# Substitutions in a minibinder against an actinomycete Xaa-Pro dipeptidyl-peptidase C-terminal domain protein

The target is an Xaa-Pro dipeptidyl-peptidase C-terminal domain-containing protein from Actinomycetes, possibly just one domain of it.

Target sequence: MFVTGQGWRYLPDWPPATTEHALYLHPHGRLDVAPPPSGAPPATFLADPERPTPVIGGPLLAPTGGYRNDTRLASRDDVLAFTGAALTQDLSVHGHPVVELEHSADNPNVDLFVRVSEVDPKGRSRNVSEAYRRLSDVGRPVKVELDPMAHRFRAGSRIRVLIAGSWFPRYARNLGTEEPTLMARQVKPATHSVHFGESRLVLPVH

Starting minibinder, 67 residues: GYKFEFKGYKYTHDFYDDFLDIYDKNDKLILTIQFIDKQDVELFKGENEKEYAEEYAKEVVDFLEKQ

Co-folded model of the target and the binder:
């Protein structure tokens, strides 16, 4: 796993020879290369510190890395899922996916969990890359750089973006207040909005 | 770093990192928890590290048992 500046890194051919492949977020949980039509209301989800989004993988979790079946994550009320059409050919991705969001929330103290998954032709979803961020300037566009990946999406599979406000216990909860988590006596939920227009996934395709 | 046990799980905190590692009874690493709130990280570096780590471990175990 890539750990920022303190962890292992190897960049033999930097910058990689890739081109951008953009998939826009659309209403009704879709991803498409074409920009969405104007005027759709945003997609919303609740971040409730008393009911955080759980790490998928059962009661005990392995160290970071490896495949996890995250199919049921997409059906949760506190998770947004955007899924593309079945790929007509393999798509080889090398580098950092980037998710750019037109984002707002009714609370200045929020986190975002963002994941790219691959959905096979039978509908089973598995994680590919992810990132977690505490936002410092809510109400402005958000750019989330996900963990670097070298992954081939297979023809017949679909690309999926998942968005949530927590990923507990992998990451400590944001209680929605200014207080440190361990000392806070109050929690404050947040409703997130993801607006359609410029929100998109950008993949570095080789 | 600081080590403790709670409900059969072993916890290790390395005070120069913003991580808490959890091991099972067979010393297998099962979860690394990352703190991103700087105030929480500073609490783990202070003289009350043990109390804060144990309070957090209780919260995590309670959550996992409900899943």
């Amino acid at each position: 796993m890539f750990v920022t500046g303190q962890g292992w890194r190897y960049l033999p051919d930097w910058p990689p020879a890739t081109t951008e492949h953009a998939l826009y977020l659309h209403p009704h949980g879709r991803l498409d290369v074409a920009p969405p039509p104007s005027g759709a209301p945003p997609a919303t989800f609740l971040a409730d510190p008393e009911r955080p989004t759980p790490v998928i993988g059962g009661p005990l979790l392995a160290p970071t890395g490896g495949y996890r079946n995250d199919t049921r994550l997409a059906s949760r009320d506190d998770v947004l899922a955007f899924t593309g059409a079945a790929l007509t050919q393999d798509l080889s991705v090398h580098g950092h996916p980037v998710v750019e969001l037109e984002h707002s929330a009714d609370n200045p103290n929020v986190d975002l969990f963002v994941r790219v998954s691959e959905v096979d032709p039978k509908g089973r979803s598995r994680n590919v890359s992810e990132a977690y961020r505490r936002l410092s300037d809510v109400g402005r566009p958000v750019k989330v750089e996900l963990d670097p990946m070298a992954h081939r999406f297979r023809a017949g599979s679909r690309i999926r973006v998942l968005i949530a406000g927590s990923w507990f216990p992998r990451y400590a909860r944001n209680l929605g207040t200014e207080e440190p988590t361990l000392m806070a006596r109050q929690v404050k939920p947040a409703t997130h909005s993801v607006h359609f227009g410029e929100s998109r996934l950008v993949l570095p395709v080789h | 770093g600081y080590k403790f046990e709670f409900k059969g799980y072993k916890y290790t905190h390395d005070f120069y990192d913003d991580f808490l590692d959890i091991y099972d009874k067979n010393d297998k690493l099962i979860l690394t928890i990352q703190f991103i709130d700087k105030q929480d990280v500073e609490l783990f570096k202070g003289e009350n590290e043990k109390e804060y780590a144990e309070e957090y471990a209780k919260e995590v175990v309670d959550f996992l048992e409900k899943q």

The site is mostly loops. It takes in the target's F168 to R173 and E178 to M183 segments, P52 and P54, and the loop around L60 to T64, along with strand residues Y132 and R134.

Every structure here, and every gain, loss or tie, is estimated by computation rather than measured. Each design is made from the best one so far, the incumbent, and compared with it.

## Design 1: Y56K

The binder's Y56, on helix 2, rests against target A172 and L182. Lysine here is disfavored by the calculation, and the starting sequence stays the incumbent. No reliable complex is predicted, but a flexible, charged side chain is probably a poor replacement for a ring between two nonpolar residues.

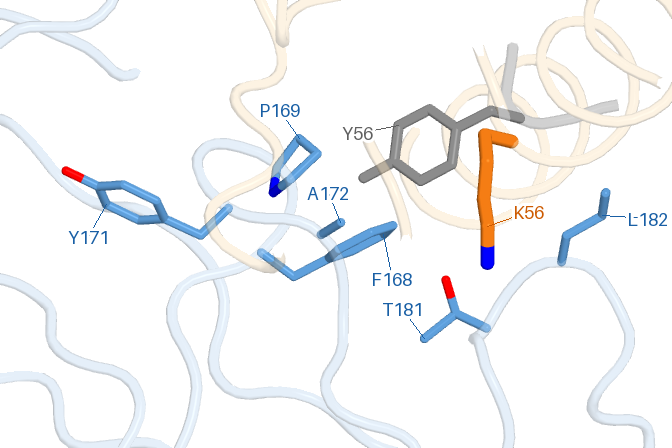
Y56K near target A172 and L182, with the old side chain in gray, the new one in orange and target residues in blue. Each close-up shows one of several predicted models, with close polar atoms joined by dashes; a bond that most other predictions lack is treated as absent in the text.

## Design 2: I33R

On binder strand 4, I33 only grazes target P169 and R170. The calculation disfavors arginine and cannot place the variant with confidence. Its length may be hard to accommodate, and its positive charge would lie near the target's R170.

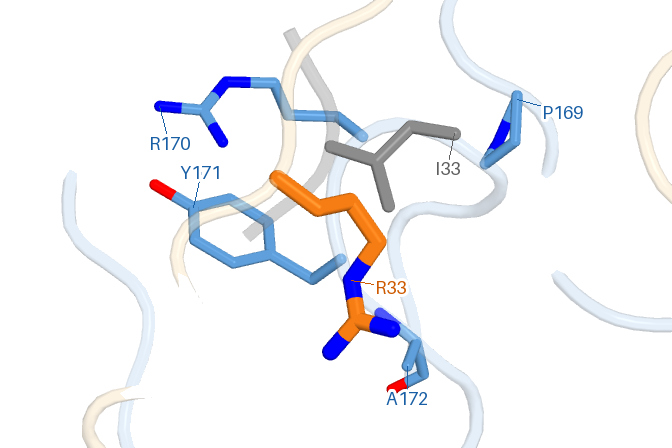
I33R laid onto the incumbent's pose, beside target P169 and R170.

## Design 3: L31N

The binder's L31, also on strand 4, lies against target L61 and P169 and shares a backbone hydrogen bond with L61. Asparagine is strongly favored, and L31N is carried forward.

N31 keeps the P169 contact and hydrogen-bonds to that residue's backbone. Its links to L61 go, as does the backbone bond from binder I30 to target A62, while binder I33 settles against target F168, Y171 and A172. The amide likely draws the strand toward the P169 loop, which seems to repay the lost bonds.

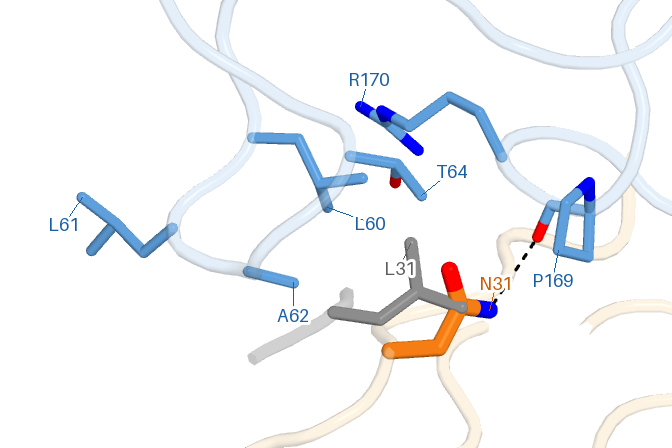
L31N among target L61, A62, P169 and R170.

## Design 4: I33F

In the new incumbent, I33 is nestled against target F168, P169, Y171 and A172. Phenylalanine is strongly disfavored. The ring reaches the same residues, and binder E59 gains contact with F168. However, binder F35, Q39 and L43 lose their links to target A172, E178 and P180, respectively. The extra bulk may lever the neighboring interface out of position.

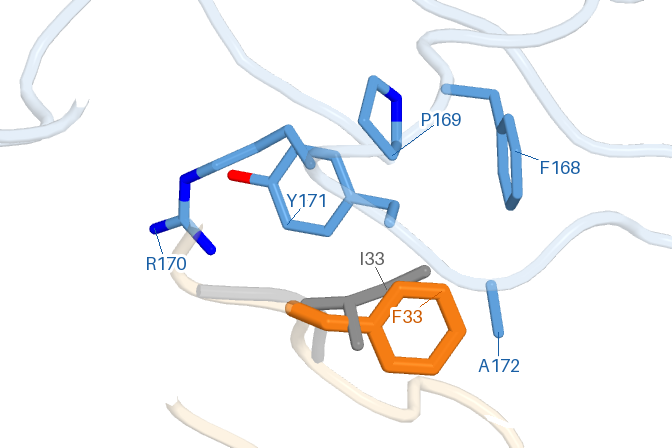
I33F with target F168, P169, Y171 and A172.

## Design 5: I33Y

Tyrosine now replaces the same binder isoleucine, which faces the target's F168 to A172 stretch. The calculation strongly disfavors it. There is no dependable pose to inspect, but the results with arginine and phenylalanine also suggest limited room here.

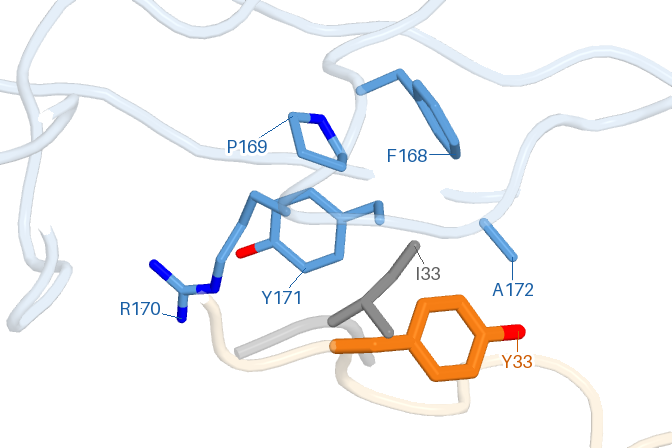
I33Y beside the target segment from F168 to A172.

## Design 6: N31H+D40E

Binder N31 hydrogen-bonds to the backbone of target P169. Binder D40, on helix 1, touches target P180 and T181 and hydrogen-bonds to both the side chain and backbone of T181. Together the substitutions are strongly disfavored.

H31 still bonds to P169 and adds the backbone of R170, but E40 loses the T181 bonds and merely brushes A172 and P180. Binder L29 also leaves target L61, and binder I33 leaves F168 and Y171. Glutamate may be too long for the T181 geometry, or histidine may displace the strand. The pair does not separate these effects.

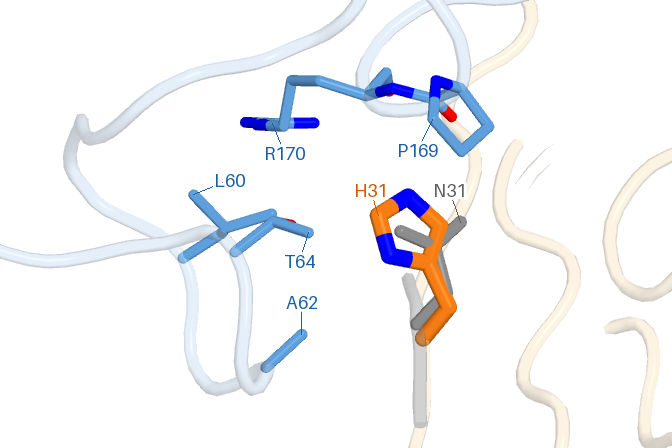
The N31H substitution, with target P169 and R170 nearby.

## Design 7: I30L

The binder's I30, on strand 4, makes only glancing contact with target A62 and P63. The calculation is indifferent to leucine, so isoleucine stays. The new side chain is just as peripheral, which probably explains the tie despite some contact shifts around target E178 to L182.

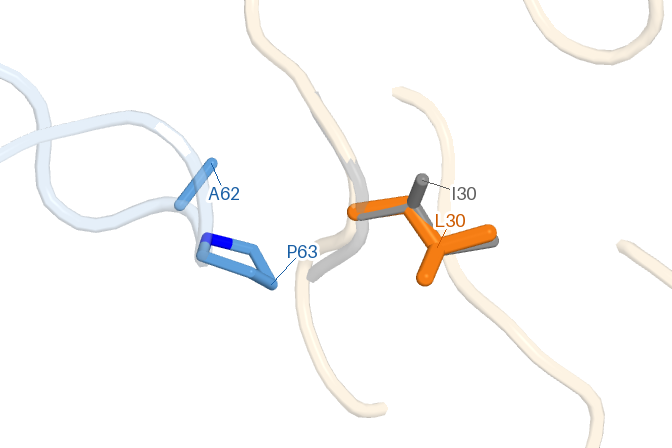
I30L next to target A62 and P63.

## Design 8: D40I

This time binder D40, the hydrogen-bonding partner of target T181, changes alone. Isoleucine is disfavored by the calculation. It lies against T181 and L182 without those bonds, and other contacts fall away, including binder Q39 with target E178 and binder L43 with M183. Nonpolar contact apparently does not make up for a short carboxylate that accepts hydrogen bonds from this loop.

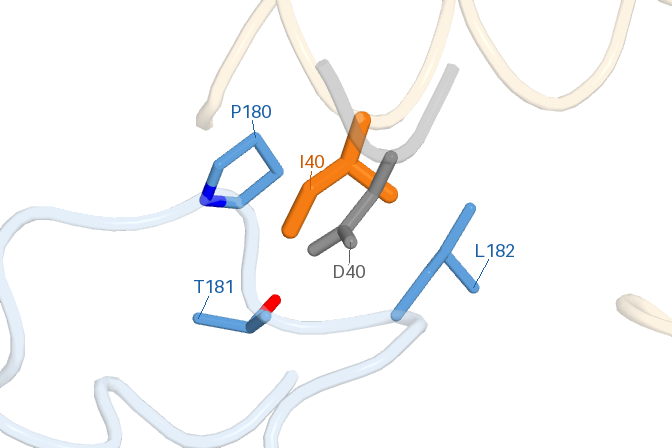
D40I with target P180, T181 and L182.

## Design 9: F63L

F63, on binder helix 2, sits among target P52, P54, F168 and P169. The change to leucine is strongly disfavored, and no trustworthy pose emerges. Proline rings stack well on aromatic faces, so the likely problem is that leucine, though hydrophobic, lacks a broad, flat surface to span this patch.

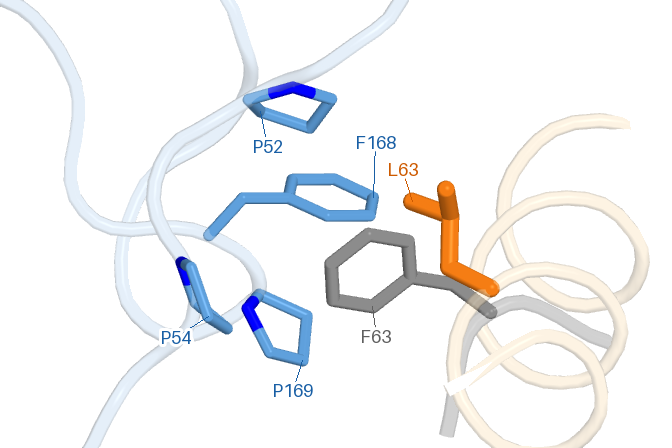
F63L overlaid on the incumbent's pose, among target P52, P54, F168 and P169.

## Design 10: L29F

From a binder loop, L29 leans on target L61. The calculation strongly disfavors phenylalanine and leaves the binding geometry uncertain. The ring may be too large, though the contacts do not establish a cause.

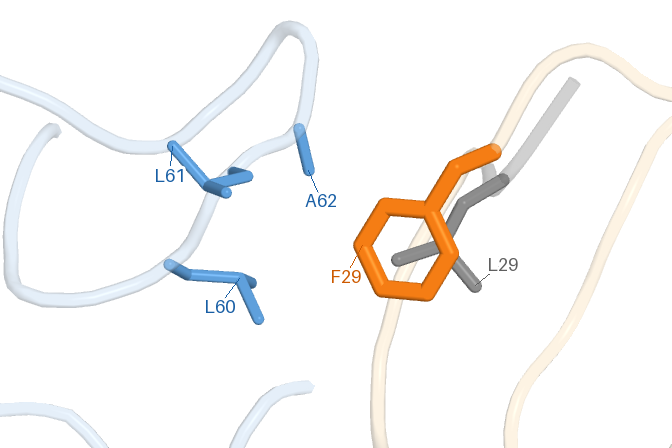
L29F near target L60, L61 and A62.

## Design 11: D37R

Binder loop residue D37 forms a salt bridge with target R134 in the starting design, but in the incumbent it only skims R134, E179 and P180. Arginine is neither favored nor disfavored, and D37 is kept.

R37 hydrogen-bonds to the backbones of target E178 and E179, but it also lies against the like-charged R134. Binder Q39 loses its bond to E178, and binder D40 its contact with P180. These gains and costs plausibly cancel.

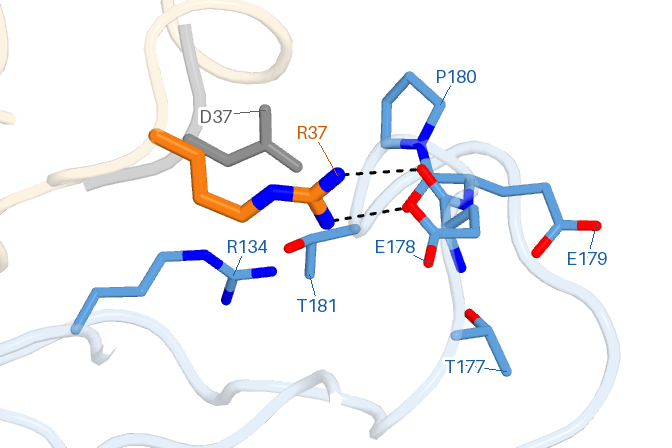
D37R with target R134, E178, E179 and P180.

## Design 12: F63N

Asparagine replaces the binder ring that covers target P52, P54, F168 and P169. This design is strongly disfavored and yields no convincing complex. As with leucine, loss of the aromatic surface is the likely cause, and a small polar amide has little to offer such nonpolar neighbors.

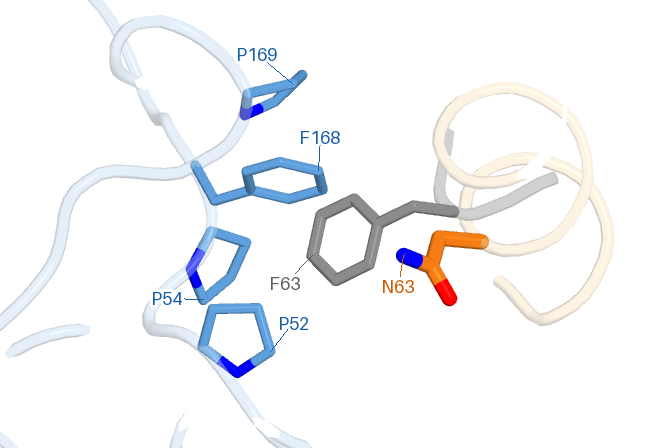
F63N placed on the incumbent's pose, with target P52, P54, F168 and P169.

## Design 13: I33T

Binder I33, in contact with target F168, P169, Y171 and A172, becomes threonine. The calculation favors it, so the incumbent now carries L31N+I33T.

T33 gives up F168, keeps the other neighbors and adds a hydrogen bond to the P169 backbone. Contacts from binder L29 to target L61 and from binder Y56 to T181 lapse. Threonine is branched like isoleucine but smaller, so it probably fits where the larger residues do not, while its hydroxyl satisfies a backbone polar group.

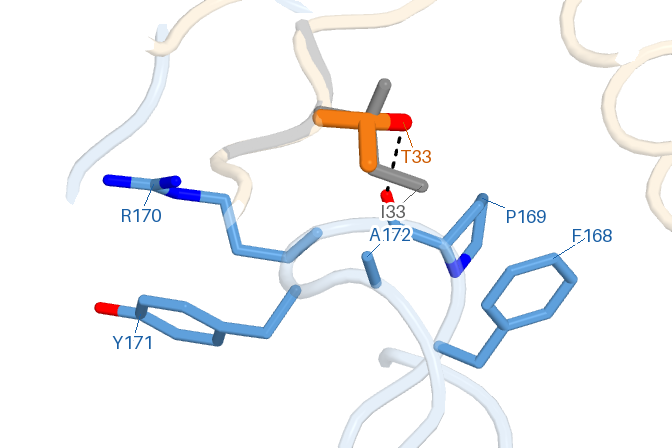
I33T beside target P169, Y171 and A172.

## Design 14: Y56F

The binder's Y56 now lies against target F168, A172 and L182. Removing its hydroxyl is neutral in the calculation, and the incumbent stands. F56 keeps the same partners. Taken with the lysine result, this suggests that the ring is what matters.

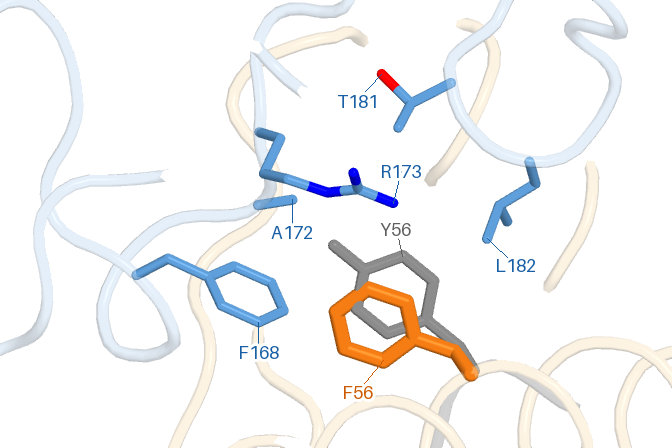
Y56F among target F168, A172 and L182.

## Design 15: T33I+Q34F

Binder T33 hydrogen-bonds to the backbone of target P169. Its strand neighbor Q34 touches target Y171 and pairs backbone to backbone with R170 and A172. The combination is strongly disfavored.

I33 regains F168 but loses the P169 bond, while F34 keeps the backbone pairing and adds contact with R170. Binder D40 parts from target P180, and binder Y56 from F168. Undoing design 13 should cost something, and the larger drop hints that Q34F adds a penalty, although it is not tested alone.

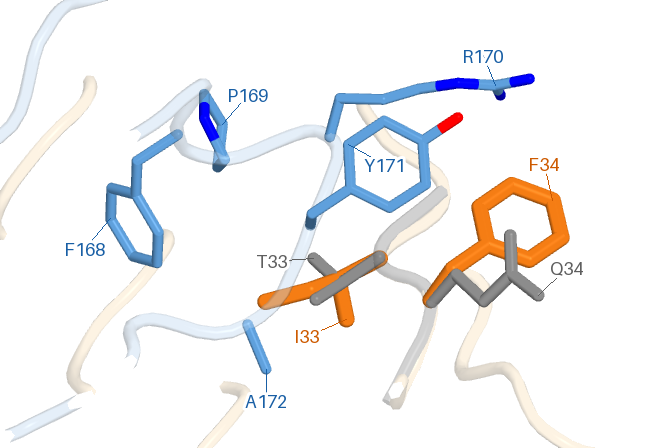
T33I+Q34F along target F168 to A172.

## Design 16: L64V

L64, on binder helix 2, touches target P169. Valine is strongly disfavored by the calculation, with no well-defined placement on the target. It may be too short to reach the proline, and its branching close to the backbone suits a helix less well.

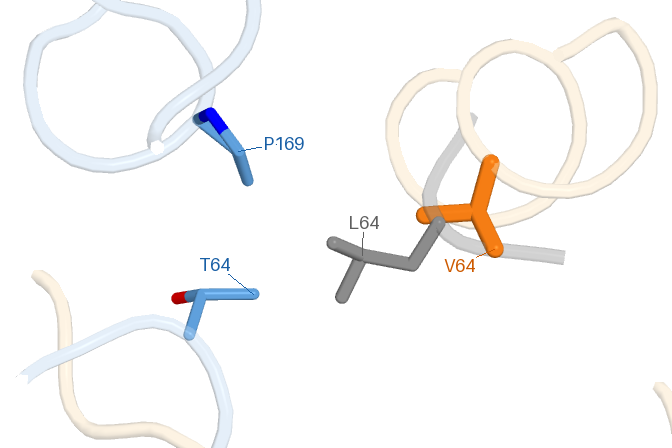
L64V superimposed on the incumbent's pose, near target T64 and P169.

## Design 17: T32Q

The binder's T32, on strand 4, scarcely meets target P169 and R170. Glutamine comes out level with the incumbent and is not kept. It reaches target L60, but that added contact appears to be worth little.

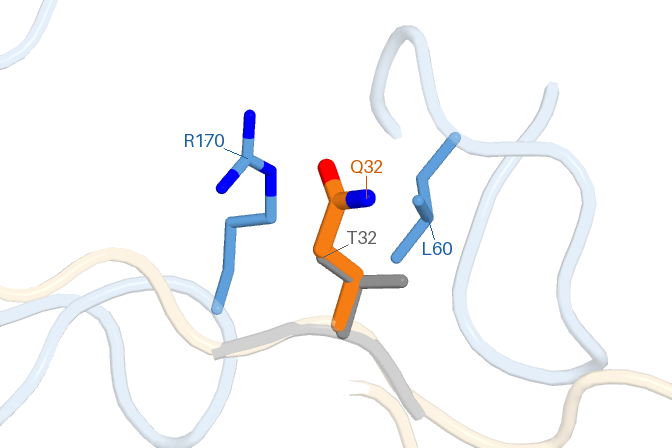
T32Q with target L60 and R170.

## Design 18: F44L+Y56F

F44, on binder helix 1, touches target L182, while Y56, on helix 2, meets F168, A172 and L182. The pair is favored by the calculation and becomes the incumbent.

Both new side chains keep those partners. Binder F35 gains contact with target T181 and L182, while binder I36 leaves Y171 and D40 loses its bond to the T181 side chain. Because Y56F alone is neutral, the gain points to F44L, at least in the presence of F56. The smaller leucine may let F35 settle closer to the target loop.

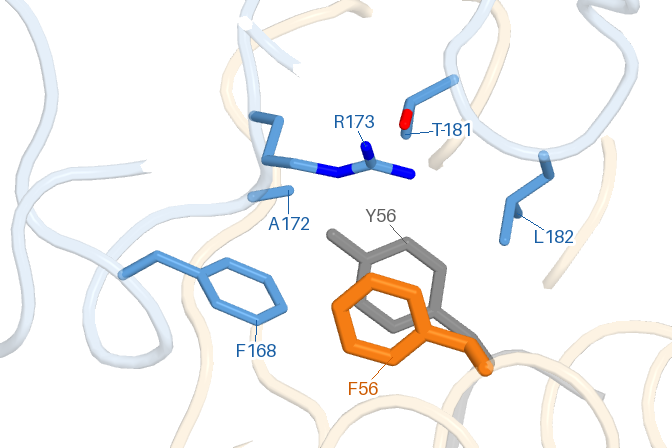
The Y56F substitution, with target F168, A172, T181 and L182.

## The best design overall

Design 18 ranks highest. It carries L31N+I33T+F44L+Y56F, is strongly favored over the start and has a confidently predicted interface.

Final sequence: GYKFEFKGYKYTHDFYDDFLDIYDKNDKLINTTQFIDKQDVELLKGENEKEYAEEFAKEVVDFLEKQ

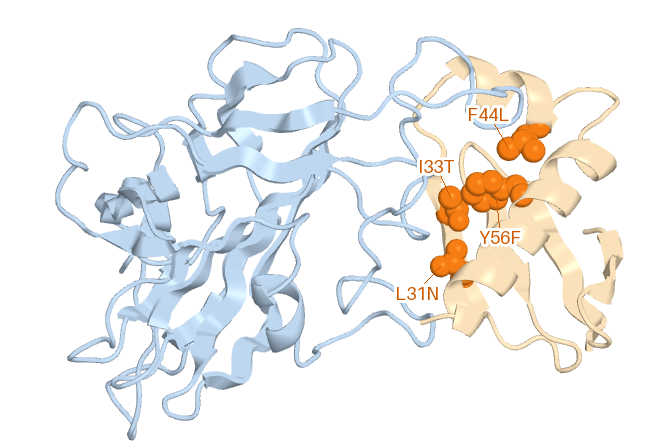
The final complex, with the target in pale blue, the binder in pale orange and side chains that differ from the start as orange spheres.

## What this target wants from a binder

The predictions favor a binder strand hydrogen-bonded to the backbone of target P169 to A172. Compact polar side chains, asparagine at binder position 31 and threonine at 33, bond to P169, while Q34 supplies backbone pairing with R170 and A172.

On helix 2, they favor phenylalanine at 63 for the target patch of P52, P54, F168 and P169, leucine at 64 against P169, and either tyrosine or phenylalanine at 56. Binder E59 adds a modelled salt bridge to target R173, though it is never varied. On helix 1, they favor aspartate at 40 to bond with the backbone of target T181 and L182, surrounded by nonpolar contacts from binder F35, L43 and L44.

The changes to avoid, by these predictions, are long or aromatic residues at binder position 33, phenylalanine at 29, isoleucine at 40, lysine at 56, loss of the ring at 63 and valine at 64. Positions 30, 32 and 37 tolerate the substitutions tried, with no predicted gain.